Student: Which surface of the target does the binder cover?

Tutor: A mostly helical patch of aromatic and aliphatic side chains, with some polar ones among them, near the N-terminus of an Armadillo-like helical, pumilio domain-containing protein from Helianthus annuus. Every structure and binding effect we discuss is computed, not measured.

Student: The target sequence is: MCCEFEFSLGNIKNGILLAQDAYGNYVVQYILELQIPLAVSKLTSQFKGNYVHLATQKFSSHVVEKCLAMLDAQIRSTIIRELISATQFEQLLQDPHANYVIQTALRVSKVHCFRYEFLLSNTGPYRYWYFCYRYRHQFLGFSLPVFPVPSSFL

The starting design, an 84-residue minibinder, is: MSKLLKEMLKVAKRAAKKSKGADEKQKQKILKETKKETKKVLKENSGSSSSEVALAILAIVAALRMVMGYSDDEVEEFVSDLLS

In silico complex, binder last:
């Protein structure tokens, strides 16, 4: 593809609406696969602050998973931070779409990165405990069966 | 979304529905029909910006590759014929 085509993609608008479309989400995923810098930058700037919404939707949840898989560690950290800081955090872990986004984030970022983000977010020990409990079976290969009891239960 | 992008996504939807369970002969027929529909949509929207055209072309390309499983060579030829 020529430079003029890549510059044209630097003006993408309505990326959030496109990501939620039954066929438009594949457009977004393809752009991410191509790693076109201007287009990726434009899309991720629109997604920032909206990852919780995108992760809970049927089609855009796949876009968020693609972002986690294809983009750099700073974008992954942004996604994780928005998810664990959400007011509806407990609902996200049960959500038919967002729970798979979180599992993908776990796979690509490891548990230690999540623990770090929980600490930085200052969301308290309850969210960390609930996260560890909810995904306790995903840690079979890492021997992480012990979950701290939040002090608020004592 | 632009009118052009909405129309192209409809072309992609129709092609994807036809391609379910299609054999190689049917997939080549679908590819030819889709190219014809794509050219028509682009012609009917000739006043669109380069940004709108680029995104619409990516919409059909993404569907051909990611939903219908056409090869990189088949998709590259498809695009080349559109722009010729």
């Amino acid at each position: 593809m020529c430079c003029e085509f890549e510059f044209s993609l630097g003006n993408i608008k309505n990326g959030i609406l496109l990501a939620q479309d039954a066929y438009g989400n594949y457009v977004v995923q393809y752009i991410l696969e191509l790693q076109i810098p201007l287009a990726v930058s434009k899309l991720t700037s629109q997604f920032k602050g909206n990852y919780v919404h995108l992760a809970t939707q049927k089609f855009s949840s796949h876009v968020v998973e693609k972002c986690l898989a294809m983009l750099d560690a700073q974008i992954r950290s942004t996604i994780i931070r928005e998810l664990i800081s959400a007011t509806q955090f407990e609902q996200l872990l049960q959500d038919p779409h967002a729970n798979y986004v979180i599992q993908t984030a776990l796979r690509v970022s490891k548990v230690h990165c999540f623990r770090y983000e929980f600490l930085l977010s200052n969301t308290g020990p309850y969210r960390y405990w609930y996260f560890c409990y909810r995904y306790r079976h995903q840690f079979l290969g890492f021997s992480l069966p012990v979950f701290p009891v939040p002090s608020s239960f004592l | 979304m632009s009118k052009l992008l909405k129309e192209m996504l409809k072309v992609a939807k129709r092609a994807a529905k036809k391609s379910k369970g299609a054999d190689e002969k049917q997939k080549q027929k679908i590819l030819k029909e889709t190219k014809k529909e794509t050219k028509k949509v682009l012609k009917e929207n000739s006043g669109s910006s380069s940004s709108e055209v680029a995104l619409a072309i990516l919409a059909i390309v993404a569907a051909l590759r990611m939903v219908m499983g056409y090869s990189d060579d088949e998709v590259e030829e498809f695009v080349s014929d559109l722009l010729s």

Would the binder mutation L9A be considered an affinity-maturing change?

Tutor: No, it severely erodes predicted affinity. Binder L9, on helix 1, rests against target Y23 and G24, and the alanine variant cannot be placed reliably on the target. Leucine probably fills the space over the glycine, which a methyl group cannot reach. The start remains the working design.

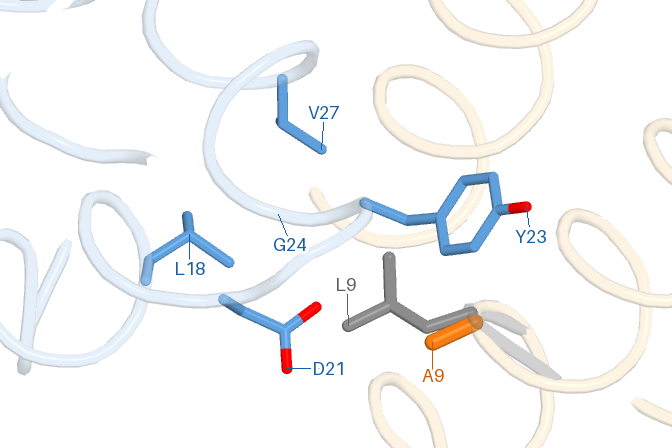
L9A laid onto the earlier design's pose, with the old side chain gray, the new one orange, and target L18, D21, Y23, G24 and V27 blue. Here and below, any dashes link polar atoms that lie close in one sampled model; some don't hold up in repeat predictions, and the text doesn't count them.

Student: Is Y70F an upgrade?

Tutor: Yes, a predicted upgrade, and it enters the working design. Neither tyrosine nor phenylalanine at this binder loop position keeps in touch with the target, so the contacts don't explain why removing the hydroxyl helps.

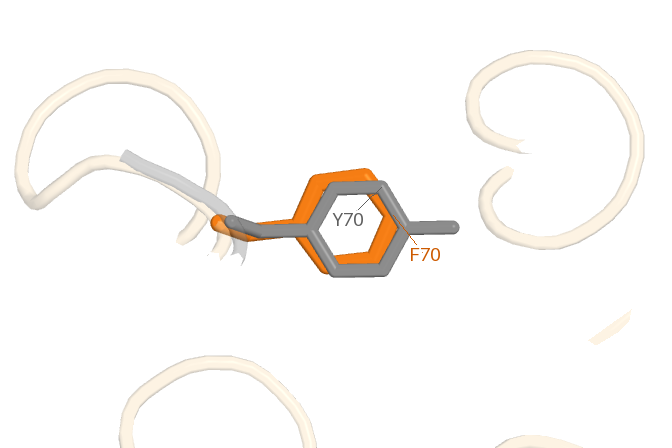
Y70F, with no target residue close enough to draw.

Student: Does S50A+M66F lose or gain affinity relative to the working design?

Tutor: It loses predicted affinity and is dropped. On helix 3, binder S50 hydrogen-bonds to target S8, which alanine only grazes. Binder M66 lies against target Y26, Q29 and Y30, while phenylalanine keeps only Y30. Contacts gained elsewhere, binder L55 against target L18 and a hydrogen bond from binder R65 to target Y30, don't compensate. This trial alone cannot divide the blame.

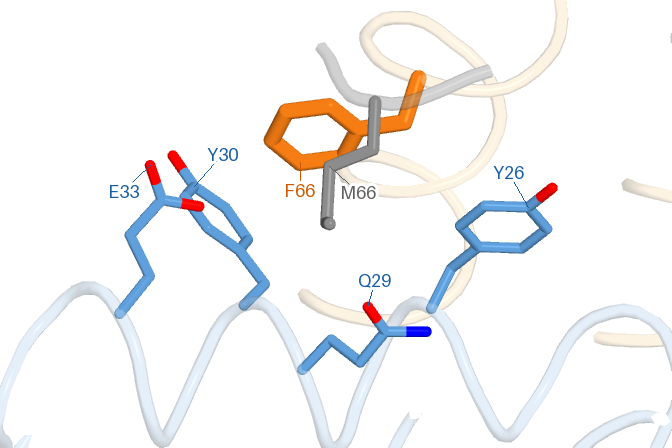
M66F with target Y26, Q29, Y30 and E33.

Student: Would M66F alone bind the target better or worse than the working design?

Tutor: Far worse, by prediction, so methionine stays. Its fit against target Y26, Q29 and Y30 gives way to a complex with no dependable arrangement. A flexible methionine can presumably bend between those side chains where a rigid ring cannot.

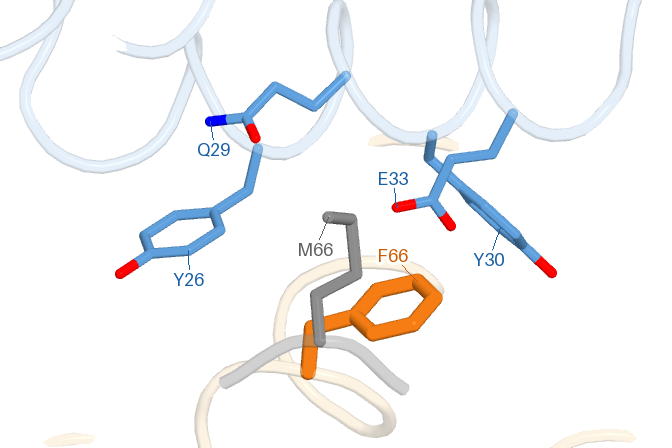
M66F beside target Y26, Q29, Y30 and E33.

Student: Is binding lower or higher after S50A+D72K?

Tutor: Higher, as modelled, and both mutations join Y70F in the working design. Binder A50 again trades the hydrogen bond to target S8 for a faint touch, so that bond appears dispensable. Binder position 72, on helix 4, has no lasting target contact with either charge. Alanine may favor the helix, or the charge reversal may help indirectly, but neither mutation is isolated and the contacts don't explain the gain.

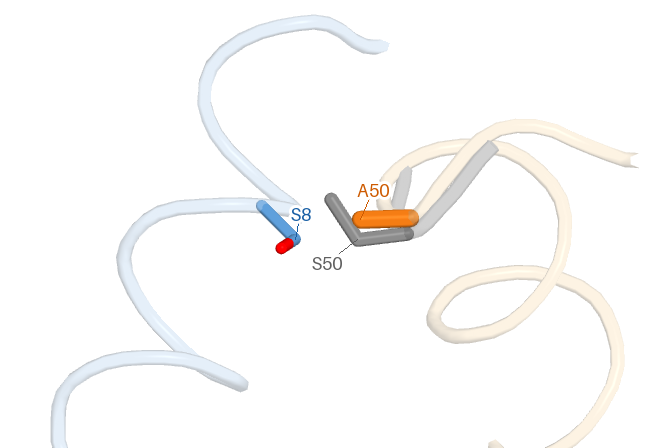
S50A with target S8.

Student: Does A59V improve binding, or is it a liability?

Tutor: It's a major predicted liability and is discarded. Binder A59, on helix 3, just brushes target V27, and with valine the binder finds no convincing position. The branched side chain may crowd a tight space, and it also suits a helix less well.

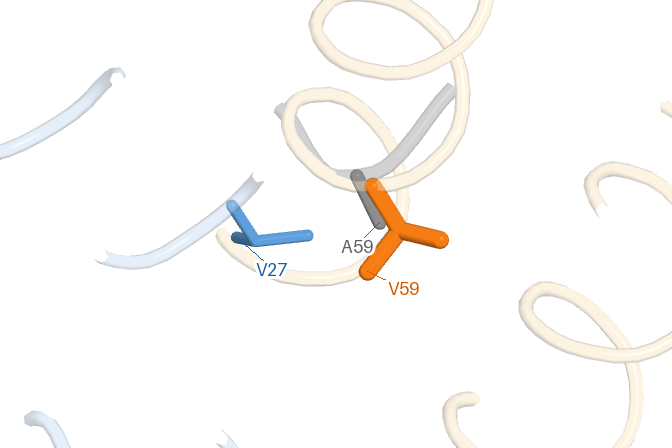
A59V with target V27.

Student: Would L5N+A59G count as affinity maturation?

Tutor: No, computed affinity erodes sharply, and neither mutation is kept. Binder L5 lightly touches target L18, as binder A59 does target V27, while the variant's placement is uncertain. Asparagine puts a polar group beside a hydrophobic residue, and glycine tends to loosen helices. Either or both could be responsible.

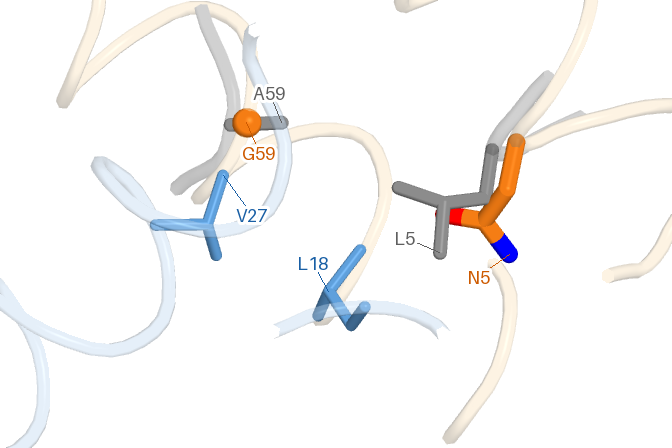
A59G and L5N with target L18 and V27.

Student: Is L83K an upgrade?

Tutor: Yes, the prediction is an upgrade, making the working design S50A+Y70F+D72K+L83K. Binder position 83, on helix 4, has no persistent target contact before or after, so the contacts offer no explanation. Lysine may simply suit a position near the chain's end better, if it faces water.

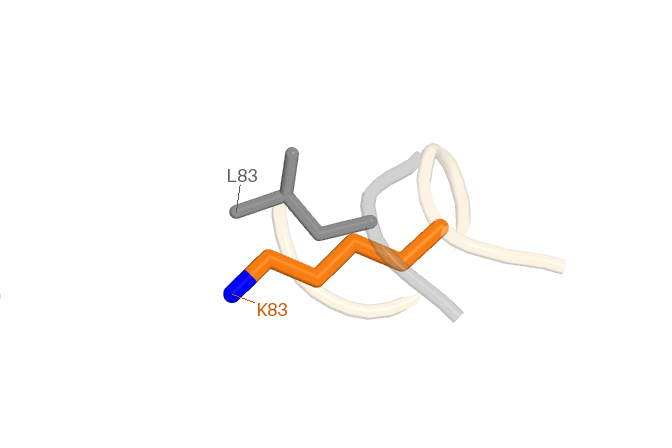
L83K, with no target residue near enough to show.

Student: On this working design, does M66F lose or gain affinity?

Tutor: It loses a great deal of predicted affinity and is set aside. Binder M66 still meets target Y26, Q29 and Y30, and phenylalanine again leaves no trustworthy binding mode. The mutations adopted in between apparently don't make room for the ring.

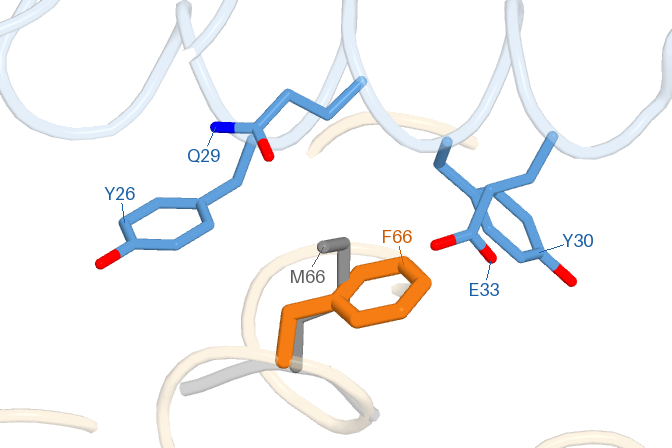
M66F near target Y26, Q29, Y30 and E33.

Student: Would K17E+S48A bind better or worse than the working design?

Tutor: Neither; it is expected to bind about the same, so it isn't carried forward. Binder K17, on helix 1, has no stable target contact, and glutamate only skims target Y23. Binder loop position 48 stays unengaged as serine or alanine. Both positions seem peripheral.

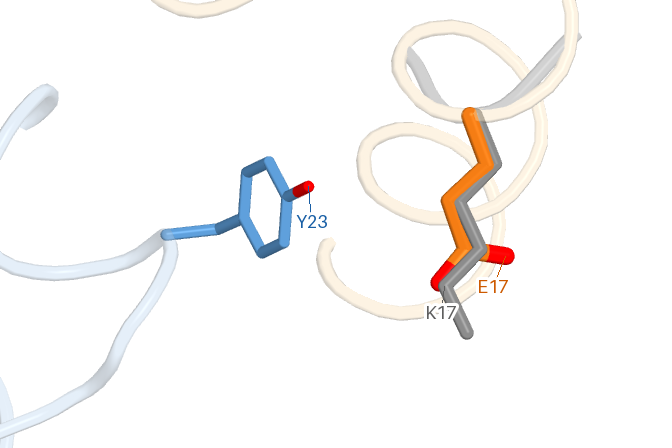
K17E with target Y23.

Student: Is binding lower or higher after A12E?

Tutor: Much lower in the prediction, so alanine stays. Binder A12, on helix 1, makes glancing contact with target Y23, and the glutamate variant has no well-defined placement. Binder L9, K13 and A16 all lean on that tyrosine, so a longer, charged side chain among them probably intrudes on the ring's space.

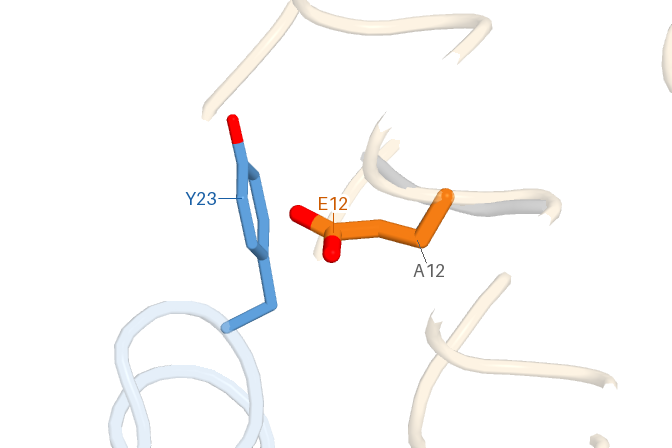
A12E laid onto the earlier design's pose, with target Y23.

Student: Does K13R+M66F improve binding, or is it a liability?

Tutor: It's a serious liability, as computed, and is rejected. Binder K13 lies against target Y23, and binder M66 against target Y26, Q29 and Y30, but the variant cannot be positioned with any certainty. M66F alone does similar harm, so there is no need to blame arginine.

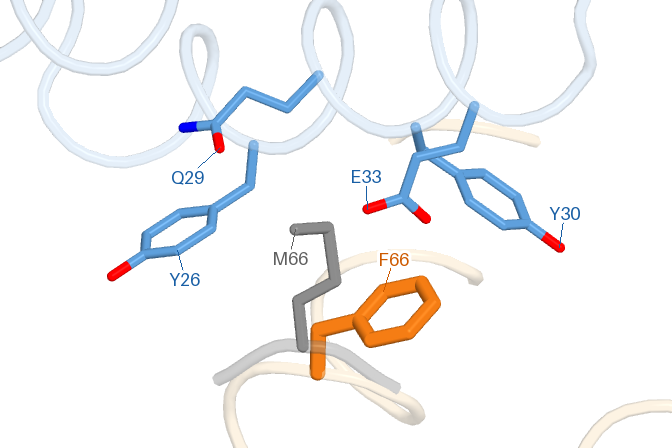
M66F alongside target Y26, Q29, Y30 and E33.

Student: Would L5I+K13R be considered affinity-maturing?

Tutor: No, predicted affinity stays flat, and the working design stands. Binder I5 grazes target L18 as leucine does, and binder R13 takes over lysine's place against target Y23. Binder M1 gains contact with target L18 and binder S51 gains a hydrogen bond to the backbone of target N11, while binder L55 loses target L9. Both mutations preserve the side chain's character, which probably explains why the pair is tolerated.

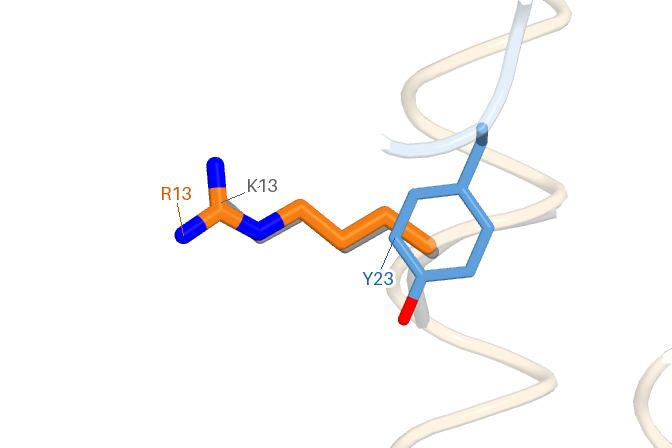
K13R with target Y23.

Student: Is M66F+V75I an upgrade?

Tutor: No, a predicted downgrade, and it is not adopted. Binder F66 keeps target Y26 and Y30 but exchanges Q29 for E33, while binder position 75, on helix 4, has no regular target contact either way. Binder R65 gains a salt bridge to target E33, and binder V67 meets target Y23. However, binder L9 loses target G24 and binder I57 loses target F5. The ring seems to shift the binder, giving up packing that the new contacts don't repay.

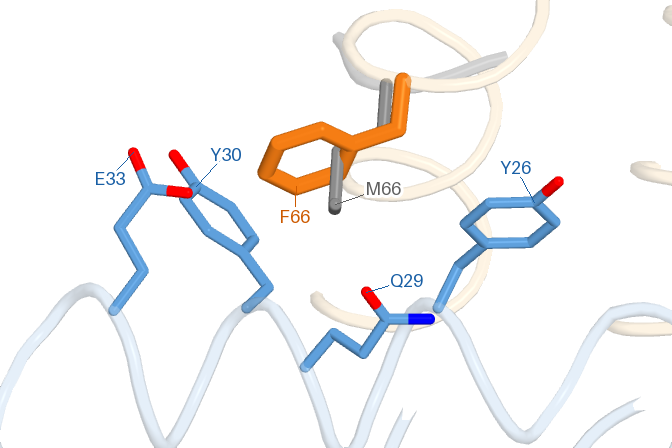
M66F with target Y26, Q29, Y30 and E33 nearby.

Student: Does D23S+M66F lose or gain affinity?

Tutor: It loses heavily in the prediction, leaving the working design unchanged. Binder loop position 23 has no sustained target contact as aspartate or serine. Of methionine's partners, binder F66 retains only target Y30. Binder A62 gains target V27, but binder L9 loses target G24, binder A54 loses target L9, and binder S51 loses its hydrogen bond to the backbone of target S8. This again suggests that the ring disturbs the wider interface, though the share due to D23S is unknown.

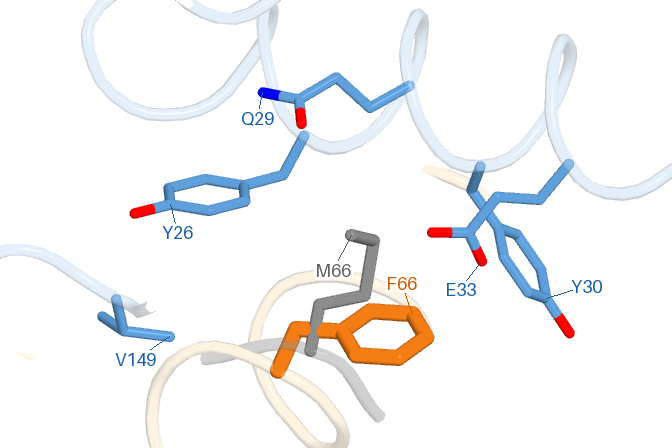
M66F with target Y26, Q29, Y30, E33 and V149.

Student: Would S51L bind better or worse than the working design?

Tutor: Far worse, as modelled, so serine stays. Binder S51, on helix 3, hydrogen-bonds to the backbone of target S8. Leucine's side chain cannot, and it settles against target L9, N11 and I12 instead. Meanwhile binder L55 loses target L18 and binder I57 loses target F5. The added bulk plausibly props the helix away from its other partners.

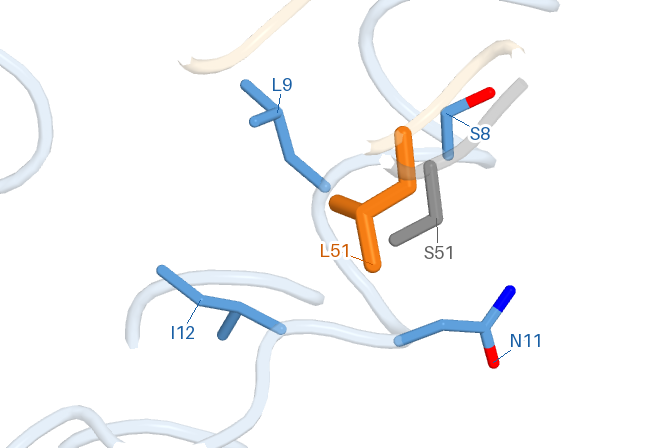
S51L with target S8, L9, N11 and I12.

Student: Which design is best overall?

Tutor: S50A+Y70F+D72K+L83K, which is predicted to bind far better than the start and has a confidently modelled interface. Its sequence is: MSKLLKEMLKVAKRAAKKSKGADEKQKQKILKETKKETKKVLKENSGSSASEVALAILAIVAALRMVMGFSKDEVEEFVSDLKS

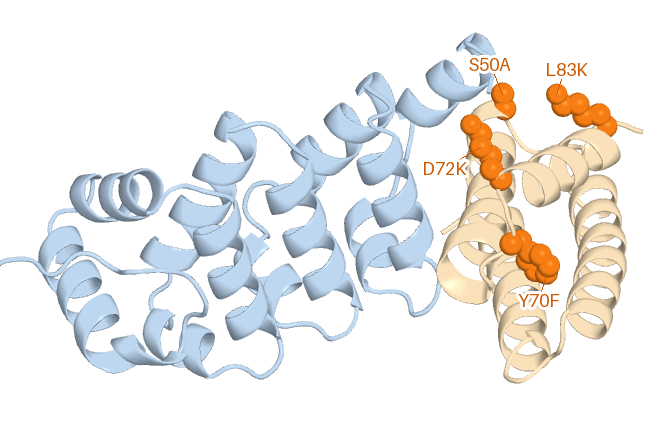
The whole final complex, with the target pale blue, the binder pale orange and the side chains that differ from the start as orange spheres.

Student: What does this target want from a binder?

Tutor: The predictions favor a largely hydrophobic face on helix 3. Binder L58 sits at its center, against target M1, F5, L9, V27, Y30 and I31. Binder A54, L55 and I57 together cover target F5, L9, I12 and L18, while binder V61, A62, R65 and V67 cover target Y26 and Y30. Those positions are not varied, so their roles are inferred from the structure. On the same helix, the trials favor flexible methionine at 66, alanine at 59 and a small hydrogen-bonding serine at 51.

On helix 1, the predictions favor enclosing target Y23, with leucine at binder position 9, alanine at 12 and a long lysine or arginine at 13, alongside the untested A16. The gains come from the edge of the interface or beyond it: F70, K83, and A50 together with K72.

They argue against a phenylalanine ring at binder position 66, shortening L9, adding bulk at 51 or 59, glutamate at 12, and L5N+A59G. Where a small side chain only brushes this target, there may be no room for a larger one.